# Side-chain preferences of a minibinder against bacterial S23 ribosomal protein

This site on the bacterial S23 ribosomal protein poses a problem of mixed chemistry. Its helices expose hydrophobic side chains among lysines and acidic residues, and an N-terminal loop runs alongside them. A binder has to cover the nonpolar surface while compensating the polar groups it takes out of water. All structures and outcomes described here are computed predictions, not experimental measurements.

Target sequence: MMNKEPAKSFTDLLVWQKAHQFVLLAYRFSGNFPSAEIYGLTSQLRRAAVSIPANISEGFKRKGLADKVRLLNIAQGSLEECRYYLILAQDLGYGDSTTLMLHLEDTSKLLESYTKAIQQKLNS

Starting 84-residue minibinder: LGTFSDYGMSKEQQQAAILEAYLILKKHGAESHINTEEEYEKAKAEIFAVARRYTDDPNKAKDLVALLYAAVDFSVDEAAEENE

Predicted structure:
């Protein structure tokens, strides 16, 4: 007799919550970058990071499953951008990205699984 | 990342595990505590224990946790869509 309660907003989605937490960590991490990067790598990482939960949020309100998948694929692309920027930041000596990369990987797995569930529904 | 079938789970086992994961997450994540990483780690550990019922490989169990999270998200999202 137990039923799962409907999500009231995108903030109820775990995929969004994990992505949002990654954004907060990315802002902290990039806060340690050299000031010369304010309009370079710092800005690029933060833009890509914010795009992940932003596209999840937009997808939540879309009524068509195809539109939801399209927006989630954009979020996946932004996630891969972040992966590159974390590799680059560490190779440049700006910080140790190991812990943040683990959080990004957790977010990536959840986003992939969530996208696949919607894609499977769309294809059924 | 695979599917529930990769873990030998029947549809009944999948539904039961998804419901159990939902209840664990509700217990730890209620009321929009999005900035409490401690509560998420506690929920993750409890759901990991659910996943270990279906696999002895810790890495496969981590993947199954991700599948359970996504299935919970999909079901609550789907319920919201039906109520509109």

Binder helix 3 makes most of the starting contacts, with support from helices 1 and 2. Every swap is in the binder, and each mutant is compared with the parent sequence, meaning the best design up to that point. Swaps are carried forward only where stated.

## Helices 1 and 3 along the target's N-terminal loop and helical face

The A79F mutant is predicted to bind the target more weakly. Ala79, on binder helix 3, rests against target Pro6, and with phenylalanine there the complex cannot be modelled reliably. The ring may be too large for a space that suits a methyl group.

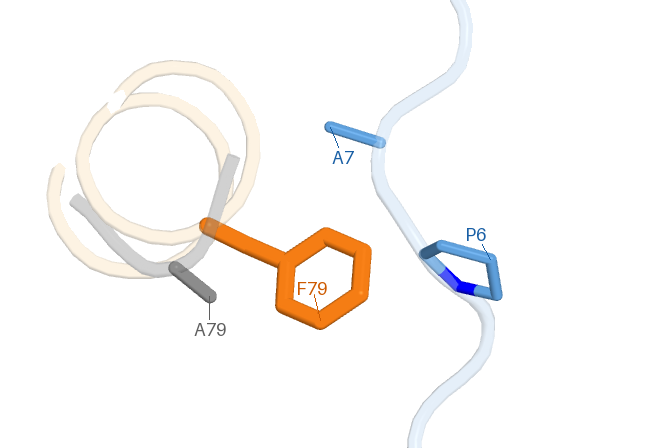
A79F beside target Pro6 and Ala7, with the old side chain in gray, the new one in orange and target residues in blue. Dashes in these pictures mark polar contacts in a single prediction; a bond that most other predictions lack is treated as absent in the text.

Predicted affinity following I34P and D73E turns out lower. Binder loop residue Ile34 only grazes target Gln17 and Gln21, whereas Asp73 on helix 3 lies against target Leu13, Leu14 and Tyr114 and hydrogen-bonds to the backbone of Leu14 and Val15. The mutant has no dependable bound structure. Proline could distort the loop, or the longer acid could miss those bonds.

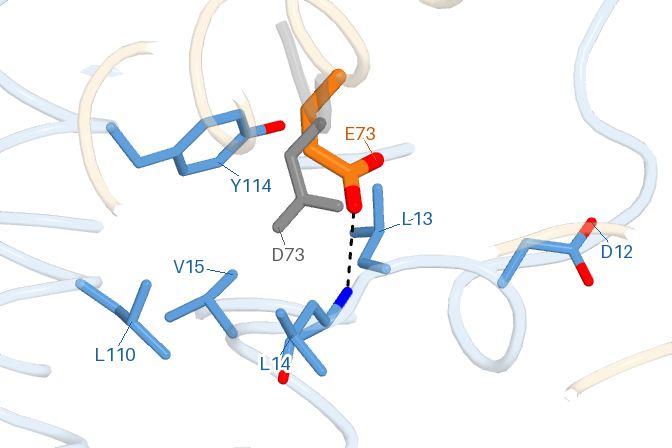
D73E among target Leu13, Leu14, Val15 and Tyr114.

Modelled in complex with the target, the L19Y mutant seems no different as a binder. Leu19, on binder helix 1, hardly reaches target Met2 and Lys4. Tyrosine settles against both, so added contact alone appears insufficient here.

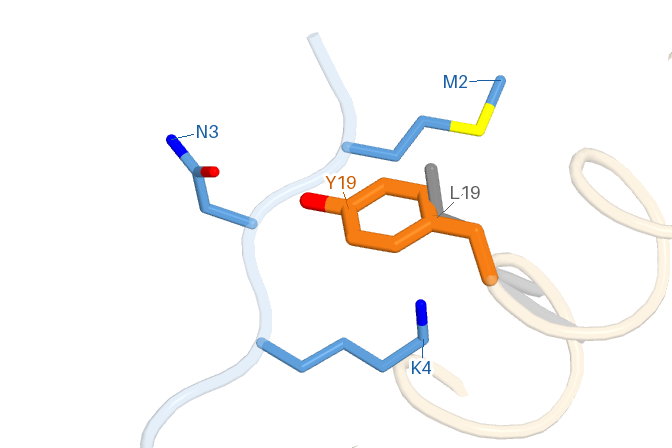
L19Y beside target Met2, Asn3 and Lys4.

L23V has essentially no effect on computed binding. Both leucine and valine at this helix 1 position merely brush target Met2, so shortening the side chain probably forfeits little.

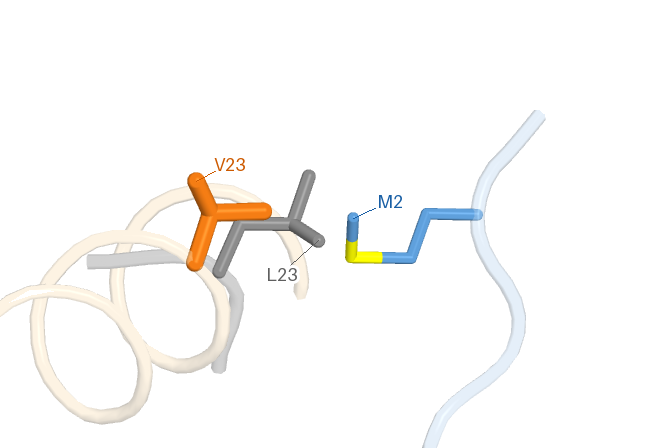
L23V beside target Met2.

The pairing of D73E and V76R is predicted to reduce affinity. Binder Val76, on helix 3, sits against target Ala7, and their backbones share a hydrogen bond. The mutant cannot be placed with confidence. Both mutants containing D73E fare poorly, which casts suspicion on the glutamate, but the bulky arginine could also be responsible.

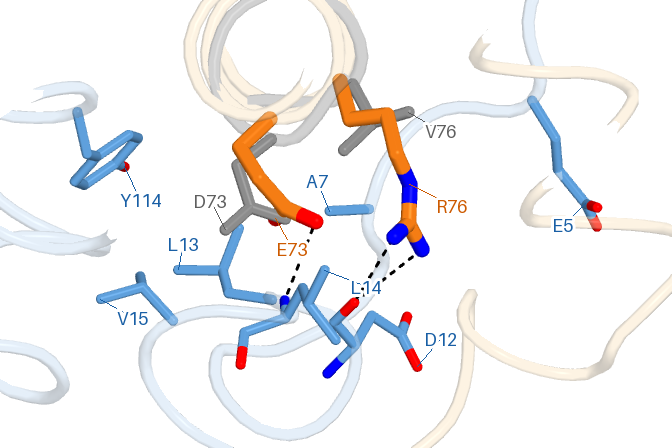
D73E and V76R with target Glu5, Ala7, Leu14, Val15 and Tyr114.

All told, the mutant with D63E and A66K is expected to bind more weakly. Both helix 3 positions engage target Lys109, binder Asp63 through a salt bridge and Ala66 through packing. No reliable complex emerges after the swaps. A new lysine might crowd and repel the target's lysine, although its effect cannot be separated from that of the longer acid.

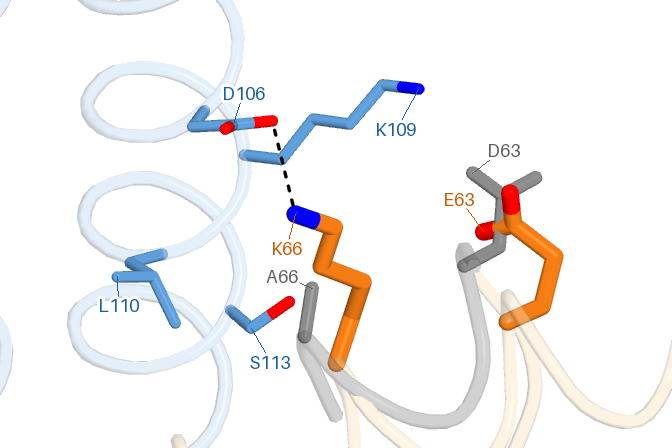
D63E and A66K near target Asp106, Lys109, Leu110 and Ser113.

Computed affinity after Y22R is about unchanged. Tyr22, on binder helix 1, lies against target Lys4 and hydrogen-bonds to the backbone of target Glu5, while arginine finds no lasting partner. Binder Lys26 also loses its salt bridge to that glutamate. New packing elsewhere, including binder Val76 against target Leu13 and Phe60, may offset the losses.

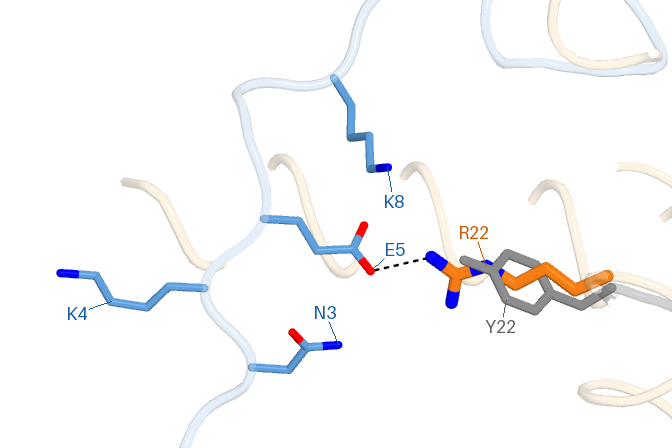
Y22R near target Asn3, Lys4, Glu5 and Lys8.

In the modelled complex, the F74L mutant appears to bind much as the parent sequence does. Phe74, on binder helix 3, covers target Ala117, Ile118 and Lys121, whereas leucine only skims target Tyr114, Ala117 and Ile118. The contacts do not explain why the looser fit is tolerated.

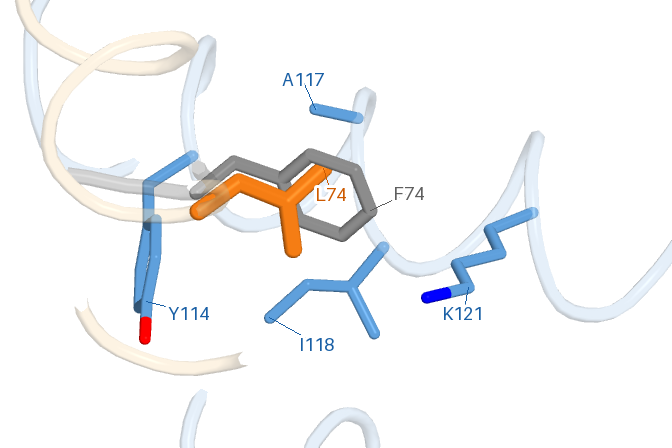
F74L with target Tyr114, Ala117, Ile118 and Lys121.

Together, L19D and D77V are strongly favorable for predicted binding. Where leucine made little contact, binder Asp19 forms a salt bridge with target Lys4, lies against target Met2 and hydrogen-bonds to its backbone. Nearby, binder Gln15 and Tyr22 gain contact with target Met1 and Met2, respectively.

On binder helix 3, replacing Asp77 gives up a salt bridge to target Lys68 and a hydrogen bond to target Tyr114. Valine keeps the contact with target Phe60 and adds target Leu13. Each side chain plausibly suits its surroundings better, one charged and one nonpolar, but neither can be credited alone. Both swaps enter the parent sequence.

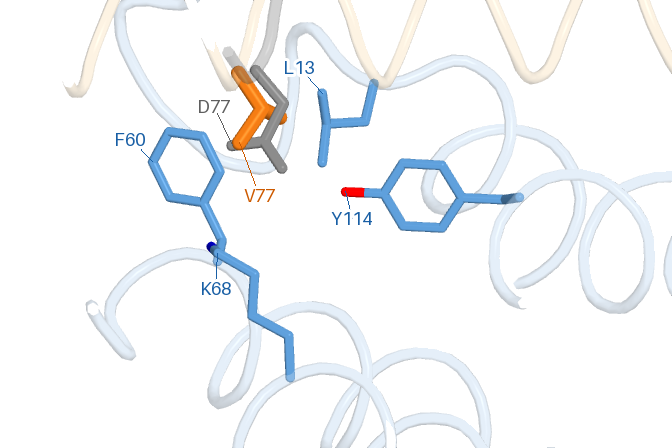
D77V among target Leu13, Phe60, Lys68 and Tyr114.

D73M is predicted to be sharply affinity-reducing. No trustworthy bound arrangement is found for this mutant. Methionine lacks the carboxylate with which binder Asp73 bonds to the backbone of target Leu14 and Val15. Backbone amides near the start of a helix often need an outside acceptor, so covering them without supplying one is probably costly.

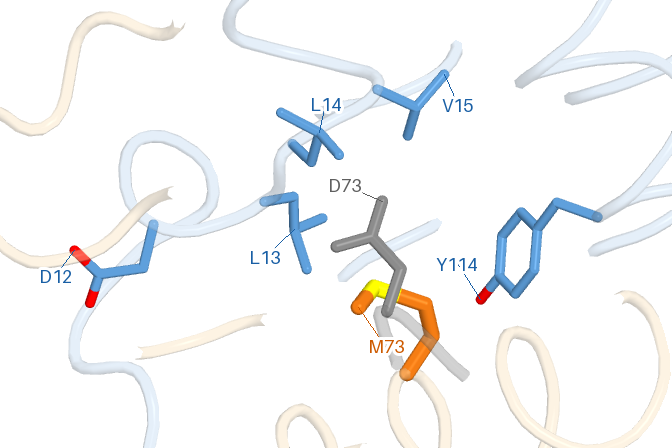
D73M with target Asp12, Leu13, Leu14, Val15 and Tyr114.

## The binder's interhelical loop and the surface around target Leu14

Overall, the E31L mutant is predicted to bind more strongly. Glu31, in the loop between binder helices 1 and 2, makes only marginal contact with target Asp12. Leucine instead lies against target Leu14, and binder His33 gains contact with target Thr11. The benefit may come from adding nonpolar contact while removing an acid near another acid. E31L is carried forward.

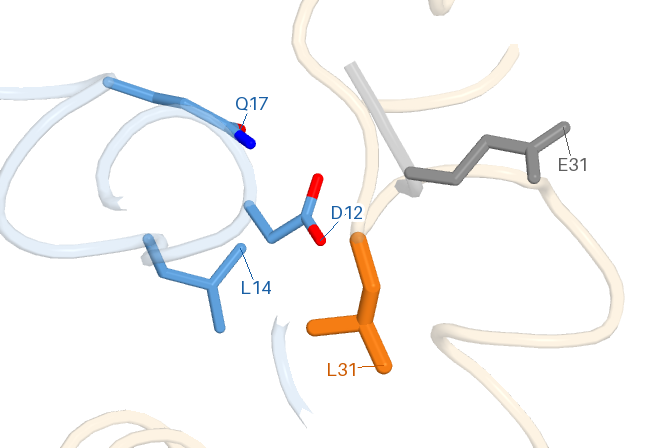
E31L near target Asp12, Leu14 and Gln17.

Modelled affinity following N35M turns out much higher. Binder Asn35 scarcely meets target Gln17, but Met35 hydrogen-bonds to it through its own backbone. Other loop contacts shift as well. Binder Leu31 leaves target Leu14 for Glu5 and Asp12 and gains a backbone hydrogen bond to target Lys8, while binder Ala30 and His33 release target Gln17 and Thr11, respectively. Methionine may therefore act indirectly, by favoring a different seating of the loop. N35M joins the parent sequence.

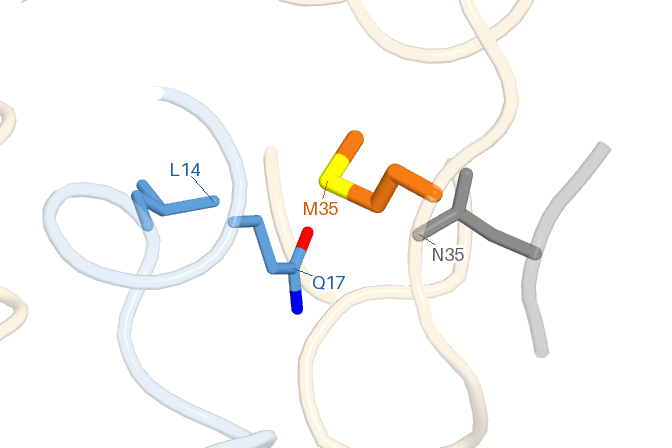
N35M beside target Leu14 and Gln17.

Modelled with the target, the M35H mutant seems a far weaker binder. Histidine loses the backbone hydrogen bond to target Gln17. Binder Leu31 returns to target Leu14, giving up target Glu5, Lys8 and Asp12. This reversal supports the idea that methionine favors a loop arrangement that asparagine and histidine do not, though the contacts do not show why.

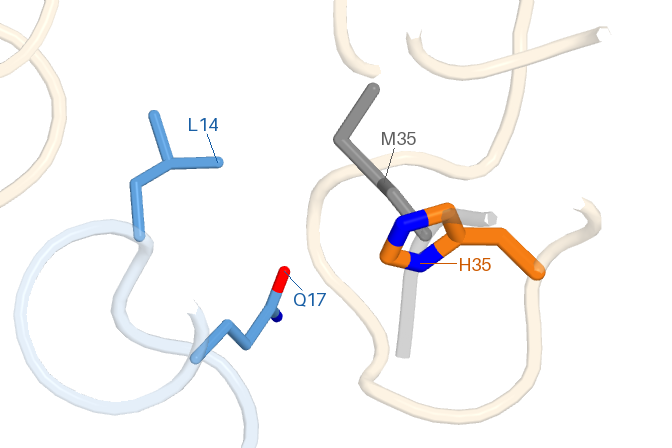
M35H beside target Leu14 and Gln17.

Y69N combined with D73L is unfavorable for computed binding. Tyr69, on binder helix 3, covers target Leu14 and Leu110, which the smaller asparagine hardly reaches. Binder Leu73 fits against target Leu13, Val15 and Tyr114 but cannot make the aspartate's hydrogen bonds. Lost packing, lost bonds or both could account for the decline.

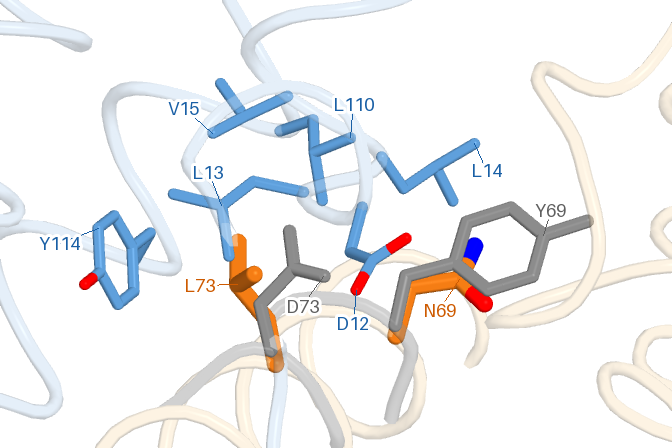
Y69N and D73L among target Leu13, Leu14, Val15, Leu110 and Tyr114.

D73V is computed to reduce affinity greatly. Valine still touches target Leu13 and Tyr114, but the bonds to the target backbone disappear, and binder Leu25 loses contact with target Leu14. Because valine is close to aspartate in size, the result points to hydrogen bonding as the likely requirement at binder position 73.

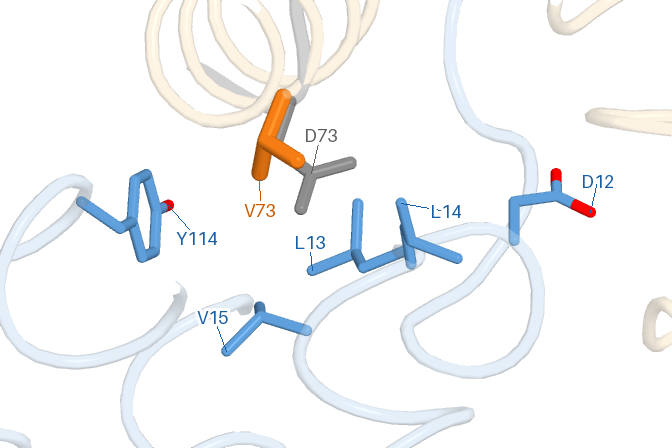
D73V with target Leu13, Leu14, Val15 and Tyr114.

## The binder's termini and loop side chains

On balance, the E84Q mutant is expected to bind no differently. The binder's C-terminal Glu84 forms a salt bridge with target Lys63, and glutamine substitutes a hydrogen bond to the same lysine. A neutral polar partner appears to be adequate there.

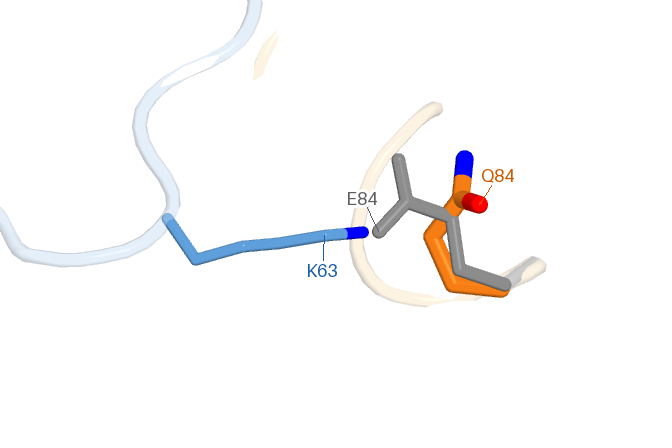
E84Q beside target Lys63.

Predicted affinity after L31D comes out lower. The binder loop keeps its backbone hydrogen bond to target Lys8, but leucine's packing against target Glu5 and Asp12 is lost, and the new carboxylate sits close to that glutamate. Charge repulsion is a likely contributor, consistent with leucine also outperforming glutamate at this position.

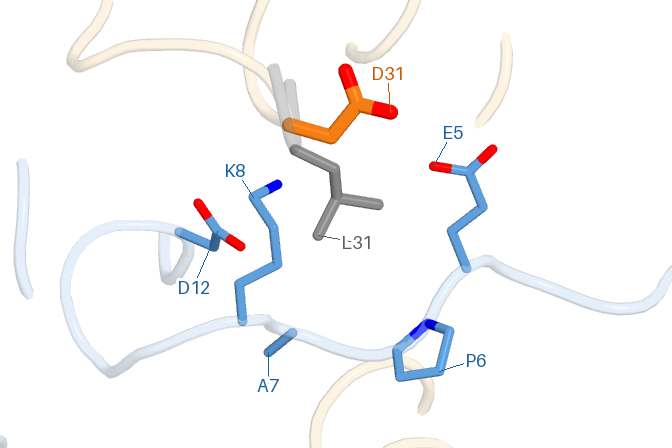
L31D near target Glu5, Lys8 and Asp12.

As modelled, the T3D mutant seems about equal to the parent sequence as a binder. Threonine and aspartate, in the binder's N-terminal loop, each make only glancing contact with target Gln120. The position is probably too peripheral for the added charge to matter.

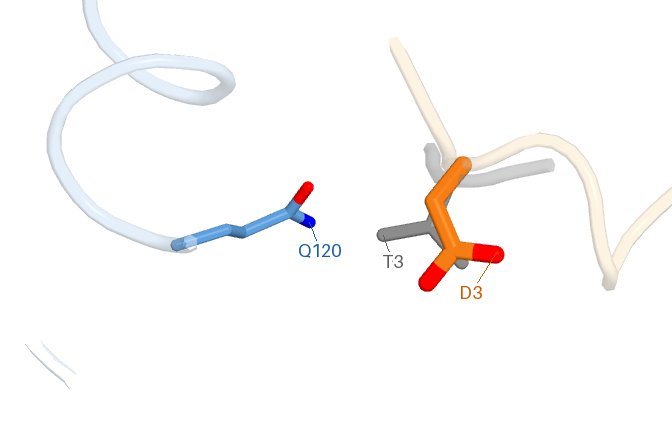
T3D beside target Gln120.

I34R has no appreciable effect on predicted binding. In the parent sequence, binder Ile34 now lies against target Thr11, Trp16 and Gln17, and arginine retains contact with the tryptophan and glutamine. Its long aliphatic stem may stand in for much of the isoleucine surface.

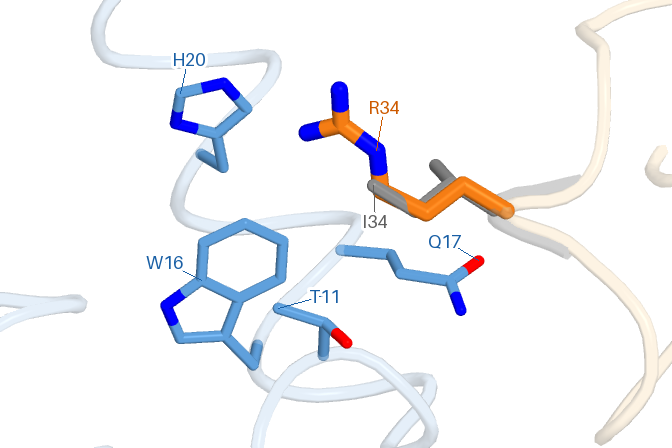
I34R with target Thr11, Trp16, Gln17 and His20.

## The interface as a whole

The best design carries L19D, E31L, N35M and D77V. It is predicted to bind far more strongly than the starting design, and its interface is modelled with confidence.

Final sequence: LGTFSDYGMSKEQQQAAIDEAYLILKKHGALSHIMTEEEYEKAKAEIFAVARRYTDDPNKAKDLVALLYAAVDFSVVEAAEENE

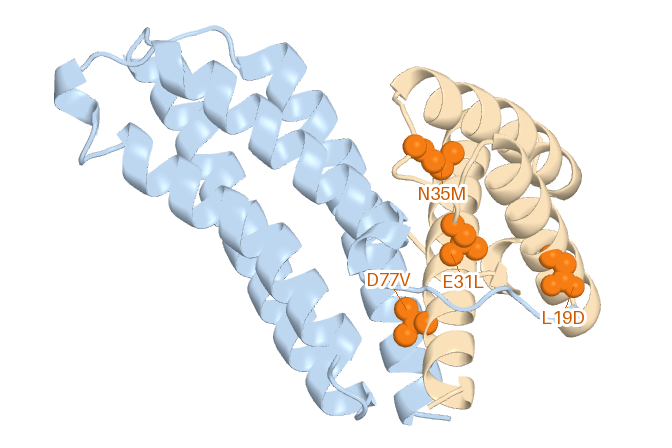
The whole final complex, with the target in pale blue, the binder in pale orange and side chains that differ from the start as orange spheres.

The predictions favor a binder anchored by aspartate at position 73, where a short acidic side chain can bond to the backbone of target Leu14 and Val15. They also favor, as a pair, an acid at position 19 facing target Lys4 and a small hydrophobic residue at 77 facing target Leu13 and Phe60. In the binder loop, they prefer nonpolar leucine at 31 and methionine at 35, with backbone hydrogen bonds to target Lys8 and Gln17. Binder positions 3, 22, 23, 74 and 84 tolerate the one alternative tried at each, and 34 accepts arginine.

The same predictions argue against a nonpolar residue at binder position 73, an acid at 31, histidine or asparagine at 35, and a large ring at 79. Glutamate at 63 or 73, proline at 34, lysine at 66, asparagine at 69 and arginine at 76 also call for caution, although each is seen only alongside another swap.